The target was the CRISPR system Cms protein Csm2 from Candidatus Lokiarchaeota archaeon.

Target sequence: MARNEYKVHQKVKDNTDDLLEGNGRLIVDVSEDIGKQTSGRYGVTTNQIRRIFGDLKRYQYREFDPDKIQLIRPKLAYTFSRHNRYQGIDLLLGTIDYLIDKVKTGDQFTNIVNLFESILAYHKKYGGK

Starting minibinder sequence: SEEEEEEEEFEENLDEAMELLEEAVEEMLAEGDTAENILLYARDWARTLLFDFRDEPPERVEEVAEELARFIRAFEIYAEANQ

Here is the predicted structure of the unmutated complex.
């Protein structure tokens, strides 16, 4: 509860409903921004993003349950507890935590998974390793 | 040299990615996911990983594909023996 240092990407906060409903242009714009803000000196590796994406993806192969997907949030917090001081990982963790909290439907969850797949692609574009 | 550093980085990146896949499959088994769903997950993982390495030299892309194929085949054998 006292995580003052997590950040939520500003375009995500400002456009939450449109992202959840699958606005493709917004998904691309946000994912490119986050991909840039996680690569290079921001210190997030492609495998760290791939771990987050993988945790989201496994829930797509189950019947959607808006309460069970909330379990992703503490798992990610625990997994990255040693990394929460890094600027790029804080942005990723804060943004995904915020979005998962808001998901009500399977379609909205799929849109968030698509967002993270796009983040992975743009992260490599901006020099992510 | 630069080539040696790139090769070491590639191998470390691939090793870490494969460890993530193995860890995820182990977690899915522990949580009672079906072998069918785990295979769907692993194949989608493979697709994503191969896309990420698409710009590597062909011999590196082939190495990634071989690692993924070995992992998936090993899981198929495991699933048949335990199902």
């Amino acid at each position: 509860m006292a995580r003052n240092e997590y950040k939520v990407h500003q375009k995500v906060k400002d456009n939450t409903d449109d992202l959840l409903e699958g606005n493709g242009r917004l998904i691309v714009d946000v994912s490119e921004d986050i991909g840039k803000q996680t690569s290079g000196r921001y210190g997030v590796t492609t495998n760290q993003i791939r771990r987050i994406f993988g945790d989201l993806k496994r829930y797509q192969y189950r019947e959607f349950d808006p309460d069970k997907i909330q379990l992703i949030r503490p798992k990610l917090a625990y997994t990255f507890s040693r990394h929460n001081r890094y600027q790029g990982i804080d942005l990723l963790l804060g943004t995904i935590d915020y979005l998962i909290d808001k998901v009500k439907t399977g379609d909205q969850f799929t849109n968030i998974v698509n967002l993270f797949e796009s983040i992975l692609a743009y992260h490599k574009k901006y020099g992510g390793k | 040299s630069e080539e040696e550093e790139e090769e070491e980085e590639f191998e470390e990146n691939l090793d870490e990615a494969m460890e993530l896949l193995e860890e995820a499959v182990e977690e899915m088994l522990a949580e009672g996911d079906t072998a069918e769903n785990i295979l769907l997950y692993a194949r989608d993982w493979a697709r994503t990983l191969l896309f990420d390495f698409r710009d590597e030299p062909p011999e590196r892309v082939e190495e990634v594909a071989e690692e993924l194929a070995r992992f998936i085949r090993a899981f198929e054998i495991y699933a048949e023996a335990n199902q």

All structures and binding effects described here were predicted by computation, and none was measured.

The first variant was E9N+E16R+D44E. In the starting binder, the initial incumbent, E9 grazed target K129, E16 lay against target N47, and D44 formed a salt bridge with target K57 and a hydrogen bond with target Y61. The changes were predicted to diminish binding sharply. No reliable pose emerged, so the charge reversal in helix 1 and the longer acid in helix 2 both remained suspects.

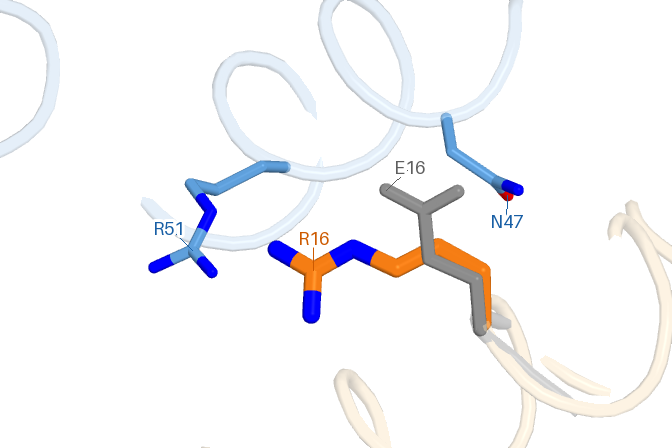
E16R is superimposed on the incumbent's pose, with the old side chain gray, the new one orange, and target N47 and R51 blue. In every panel, a dashed line is a polar contact in that particular model; the text counts only contacts that most of the models share.

E31T+L49T replaced a helix 1 glutamate that paired with target R58 and R62, and a helix 2 leucine that rested on target R50. Predicted binding was greatly diminished, and the binder could not be placed confidently. Threonine, short and neutral, probably substituted poorly at one or both sites.

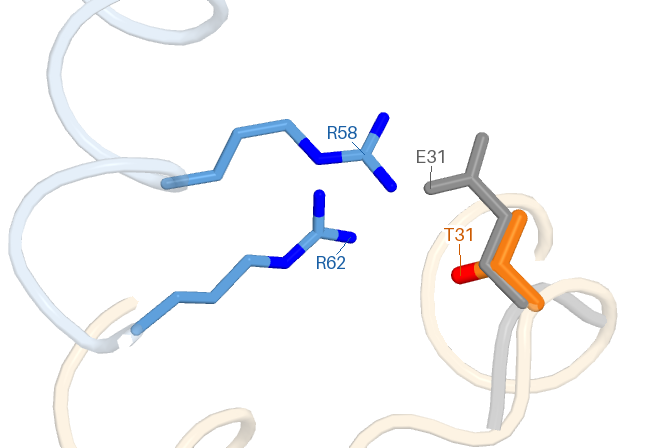
E31T is overlaid on the incumbent's pose beside target R58 and R62.

N37Y+L40F enlarged two helix 2 residues that lay against target Y61, whose backbone N37 also hydrogen-bonded. The pair was predicted to diminish binding severely. Binder Y37 bonded to the backbone of target R58 instead, and although F40 still met target Y61, binder Y41 no longer did. Binder E27 also exchanged target K75 for R51. The added rings may have crowded this patch.

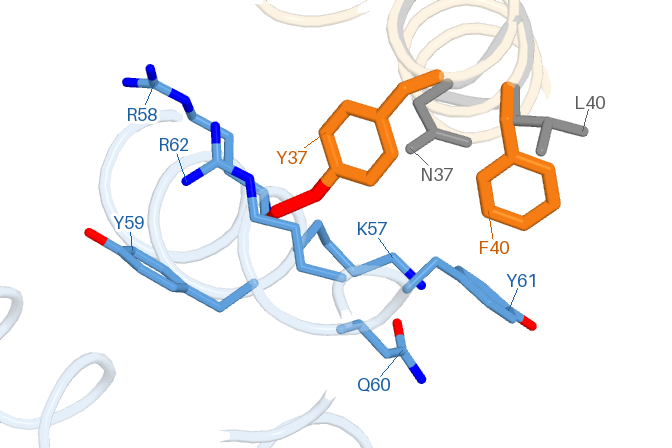
N37Y+L40F is shown with target residues K57 through R62.

In helix 1, N13K+L20S altered an asparagine with a backbone hydrogen bond to target N47 and a leucine covering target N47 and R51. Modelled binding diminished steeply, leaving no dependable pose. Either an extra positive charge near a basic surface or the loss of nonpolar bulk could have been responsible.

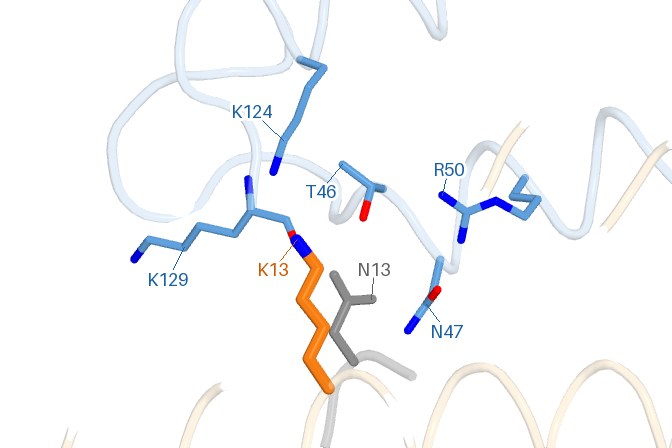
N13K appears among target N47, R50, K124 and K129.

E16K+D44E revisited the binder's contact with target N47 and its links to target K57 and Y61. It was predicted to diminish binding greatly, and the complex was uncertain. As in the first variant, a cation at position 16 accompanied the longer acid, so their effects could not be separated.

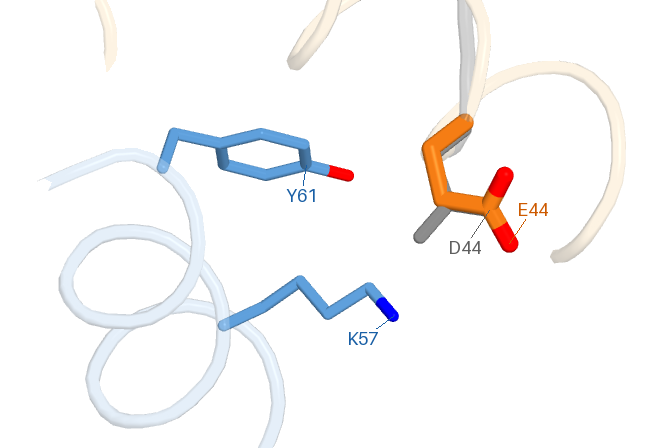
D44E is laid onto the incumbent's pose near target K57 and Y61.

E16K+D33E combined the same change beside target N47 with lengthening of the loop aspartate that paired with target R62. Computed binding was again much diminished, without a credible pose. The recurrence suggested that positive charge suited position 16 poorly, although it was never tested alone.

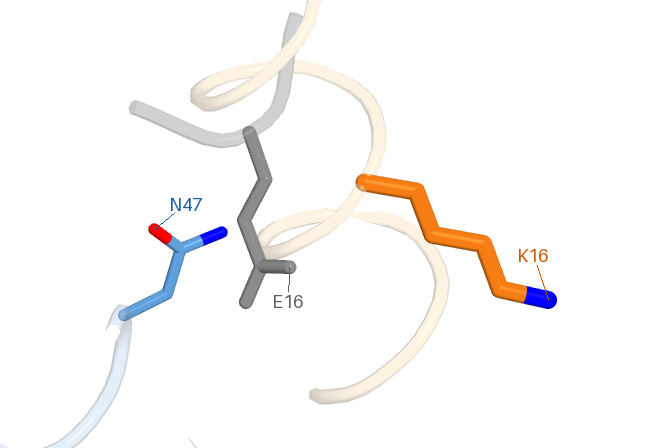
E16K is shown beside target N47.

E16D+E27A shortened the acid against target N47 and removed one that bridged target R58 and K75 while lying near the like-charged D55. This was predicted to diminish binding. Binder D16 and A27 only brushed N47 and R58, respectively, though binder L20 gained contact with target R50. The lost interactions apparently outweighed any relief of repulsion.

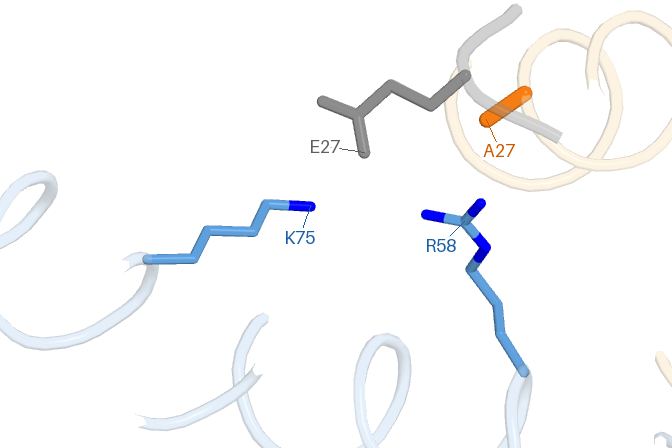
E27A is drawn with target R58 and K75.

E9L+Y41N+D52Q came next. Binder E9 had skimmed target K129, Y41 had covered target G54, K57, R58 and Y61, and D52 had paired with target R50 and made a backbone hydrogen bond to target K124. Predicted binding diminished drastically, and no trustworthy arrangement was found. Losing the broad ring at position 41 was a plausible cause, though not an isolated one.

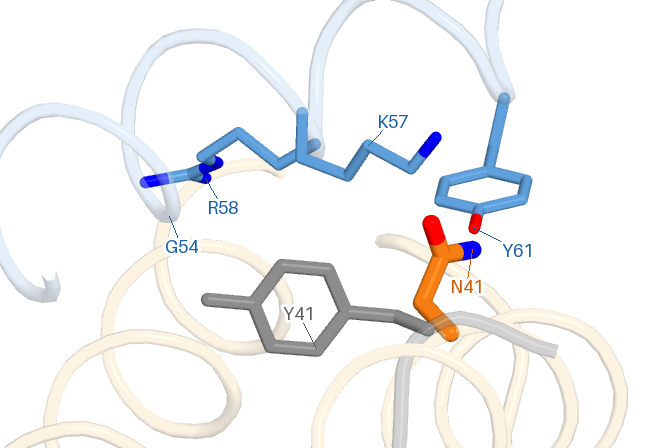
Y41N is superimposed on the incumbent's pose among target G54, K57, R58 and Y61.

E23Q+D44E+T48M changed the salt-bridge partners of target R51 and K57, along with a threonine that scarcely reached target F53 and L120. The combination was predicted to diminish binding. Binder M48 settled against target R50 and F53, but both salt bridges disappeared, as did the hydrogen bonds from binder positions 37 and 44 to target Y61. Since E44 kept its charge, side-chain length seemed to matter there.

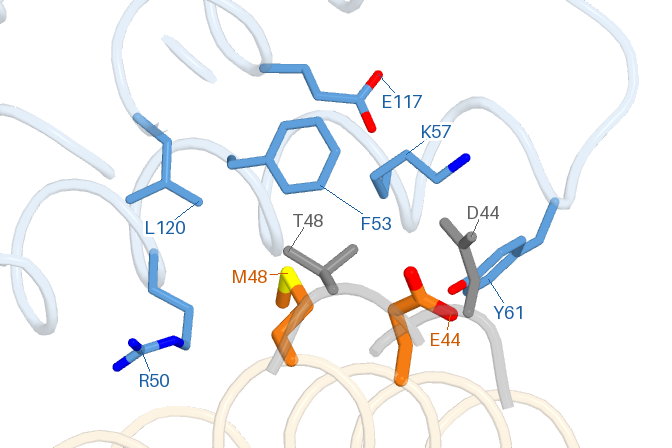
T48M+D44E is shown with target R50, F53, K57, Y61, E117 and L120.

N13D+T48V altered the asparagine with a backbone hydrogen bond to target N47 and the same lightly engaged threonine. It was predicted to boost binding and became the incumbent. Binder D13 hydrogen-bonded to N47 and formed salt bridges with target R50 and K124, while V48 fitted against target F53 and E117, although binder E16 lost its packing on N47. Complementary charge and closer packing may both have contributed.

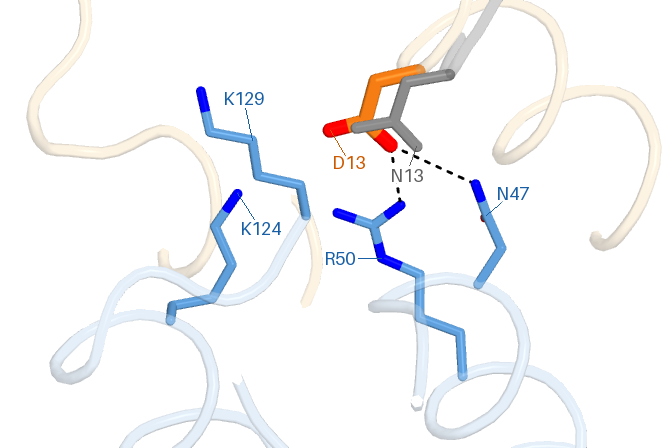
N13D appears among target N47, R50, K124 and K129.

On this background, D33N+L40V+Y41L neutralized the partner of target R62, shortened the leucine on target Y61, and removed the ring spanning target G54, K57, R58 and Y61. Modelled binding was greatly diminished. With no reliable pose, weakening of several neighboring contacts could only be inferred.

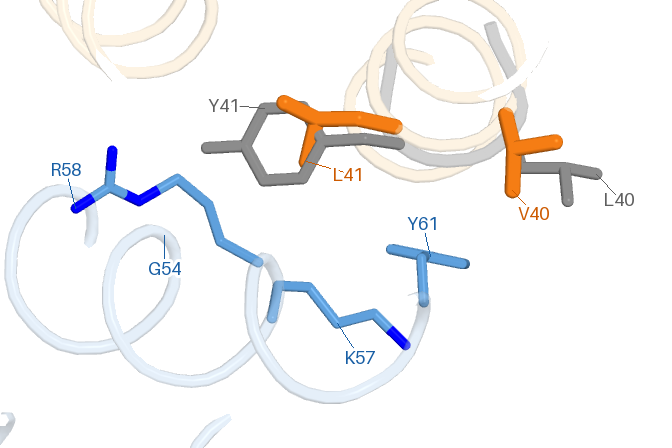
Y41L+L40V is overlaid on the incumbent's pose with target G54, K57, R58 and Y61.

L20I+Y41F reshaped the leucine against target N47 and R51 and removed the hydroxyl from that same ring. These changes were predicted to boost binding, and both were carried forward. Each new side chain kept its predecessor's partners. At target N47, binder D13 gained a backbone hydrogen bond and E16 traded a hydrogen bond for packing. The contacts offered no clear explanation beyond a possible adjustment of fit.

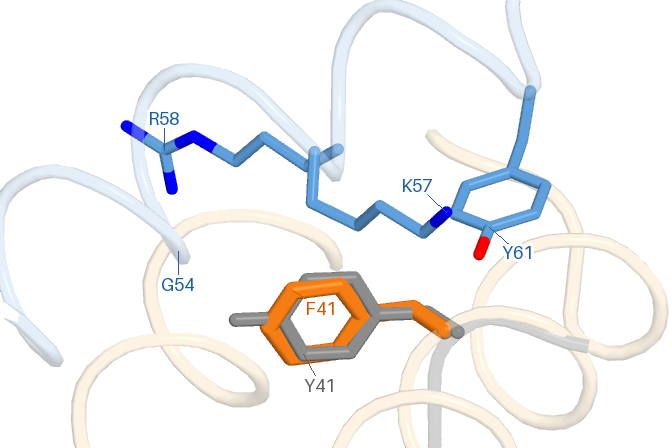
Y41F is drawn against target G54, K57, R58 and Y61.

D33Q+D52M replaced two aspartates, the first paired with target R62 and the second paired with target R50 while touching L120. Computed binding diminished sharply, and the binder's placement was uncertain. Lost attraction to the arginines or poor accommodation of the longer side chains might have accounted for this.

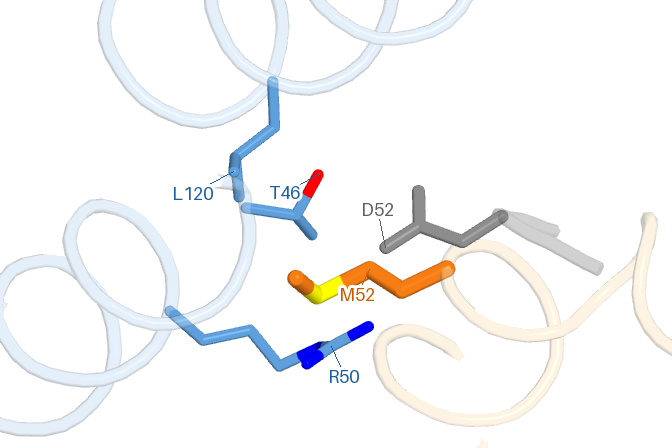
D52M is shown near target T46, R50 and L120.

E23R+V48A reversed the charge that paired with target R51 and trimmed the valine on target F53 and E117. The variant was predicted to diminish binding severely and yielded no convincing complex. Binder R23 would probably have repelled R51, while alanine offered less surface for packing.

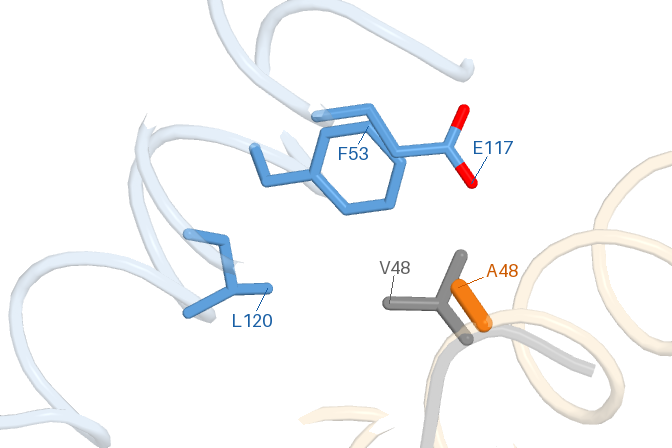
V48A appears beside target F53, E117 and L120.

D13N+A24S+F41Y restored two starting residues and changed an alanine that grazed target R58. Binder D13 had engaged target N47, R50 and K124, and F41 had covered target G54, K57, R58 and Y61. Predicted binding diminished. Binder N13 hydrogen-bonded to N47 and R50 but lacked the salt bridges, whereas contacts at positions 24 and 41 were unchanged. This pointed to the charge at position 13 without proving its role.

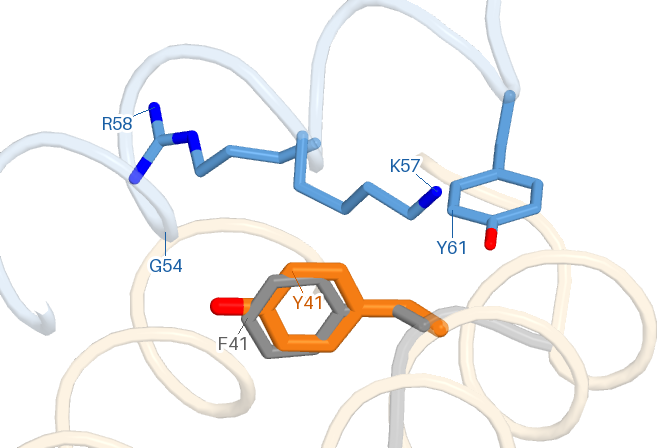
F41Y is shown among target G54, K57, R58 and Y61.

E31A+D44A removed the acid paired with target R62 and the one that held target K57 and Y61. It was predicted to diminish binding greatly, with no dependable pose. Alanine could supply neither salt bridges nor side-chain hydrogen bonds, suggesting that at least one of these acids was an anchor.

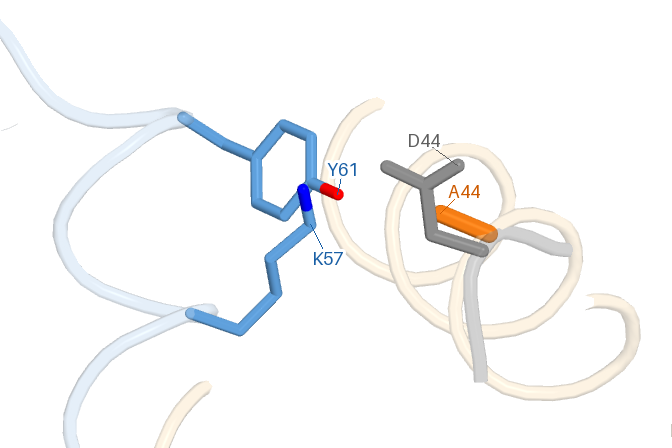
D44A is laid onto the incumbent's pose beside target K57 and Y61.

D52S+I77E changed the aspartate that paired with target R50 and touched L120, together with a helix 3 isoleucine lacking persistent target contact. Modelled binding was boosted, making this the incumbent. Binder S52 hydrogen-bonded to R50, while E77 made no stable contact. A salt bridge at position 52 thus appeared dispensable, but the contacts did not explain the gain.

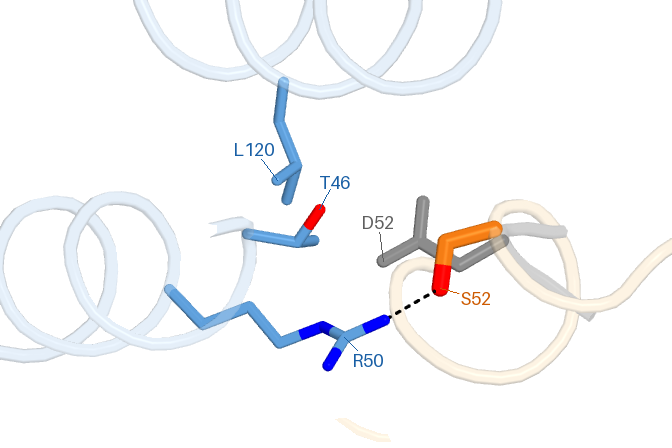
D52S is drawn with target T46, R50 and L120.

W45F+F53Y+P58A followed. Binder W45 had rested on target R50 and F53, the binder's own F53 had just reached R50, and P58 in helix 3 had no lasting target contact. The changes were predicted to boost binding, and all were retained. Binder F45 added contact with target G54, Y53 packed against and hydrogen-bonded to target R50, and A58 remained unengaged. Binder S52 now touched target L120 and binder R54 bonded to the backbone of target A121, although D13 lost its bridge to target K124. A closer fit around R50 was plausible, but no single change could be credited.

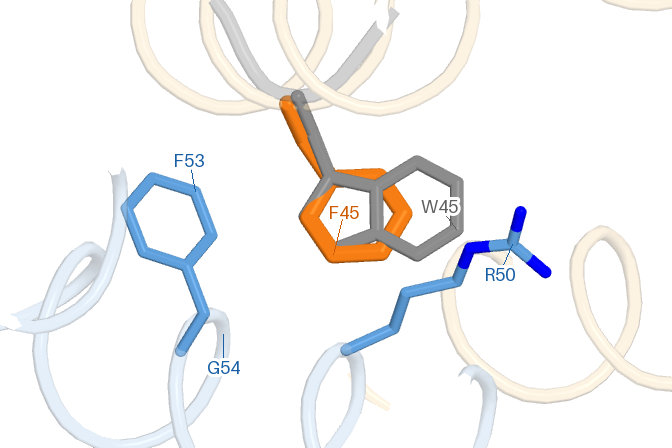
W45F appears against target R50, F53 and G54.

A17Q+F45R replaced a helix 1 alanine that skimmed target N47 and R50, and the ring on target R50, F53 and G54. Predicted binding diminished steeply, and no reliable pose remained. Arginine probably brought repulsion near R50, and glutamine may have lacked room.

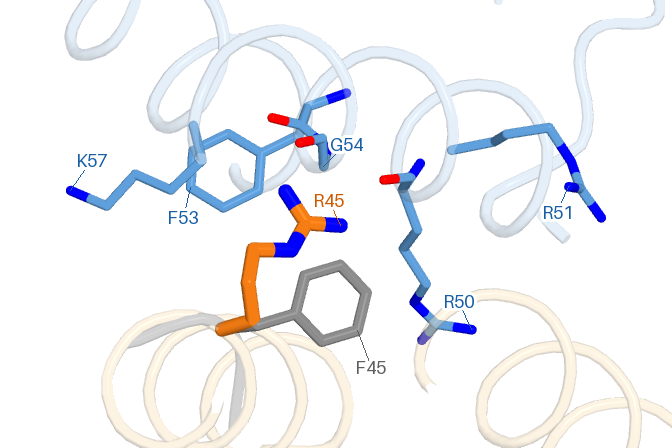
F45R is superimposed on the incumbent's pose with target R50, R51, F53, G54 and K57.

The best design overall carried N13D+L20I+Y41F+W45F+T48V+D52S+F53Y+P58A+I77E. Together these changes were predicted to boost binding greatly over the start, with a confidently modelled interface.

Final sequence: SEEEEEEEEFEEDLDEAMEILEEAVEEMLAEGDTAENILLFARDFARVLLFSYRDEPAERVEEVAEELARFIRAFEEYAEANQ

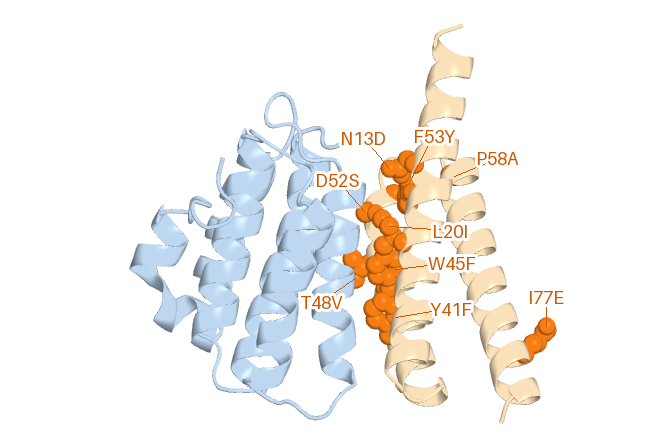
The final complex is shown with the target pale blue, the binder pale orange, and side chains differing from the start as orange spheres.

The predictions favored a binder that met this basic surface with acids surrounding a nonpolar center on helices 1 and 2. Binder D13 paired with target R50, E23 with R51, E27 with R58 and K75, both E31 and D33 with R62, and D44 with K57. In the center, the favored design placed phenylalanines at binder positions 41 and 45, both over target G54, and branched aliphatic residues at 20 and 48, facing target R51 and F53, respectively. Binder N37, L40 and D44 held target Y61, while a small polar residue at 52 and tyrosine at 53 offered hydrogen bonds to target R50.

The predictions disfavored variants with positive charge at binder positions 13, 16, 23 or 45, no ring at 41, added rings at 37 and 40, or longer neutral side chains at 52. They likewise disfavored lengthening or removing D33 or D44, and neutralizing the acids at 23, 27 or 31. Because every variant combined several changes, these preferences for individual positions remained inferences.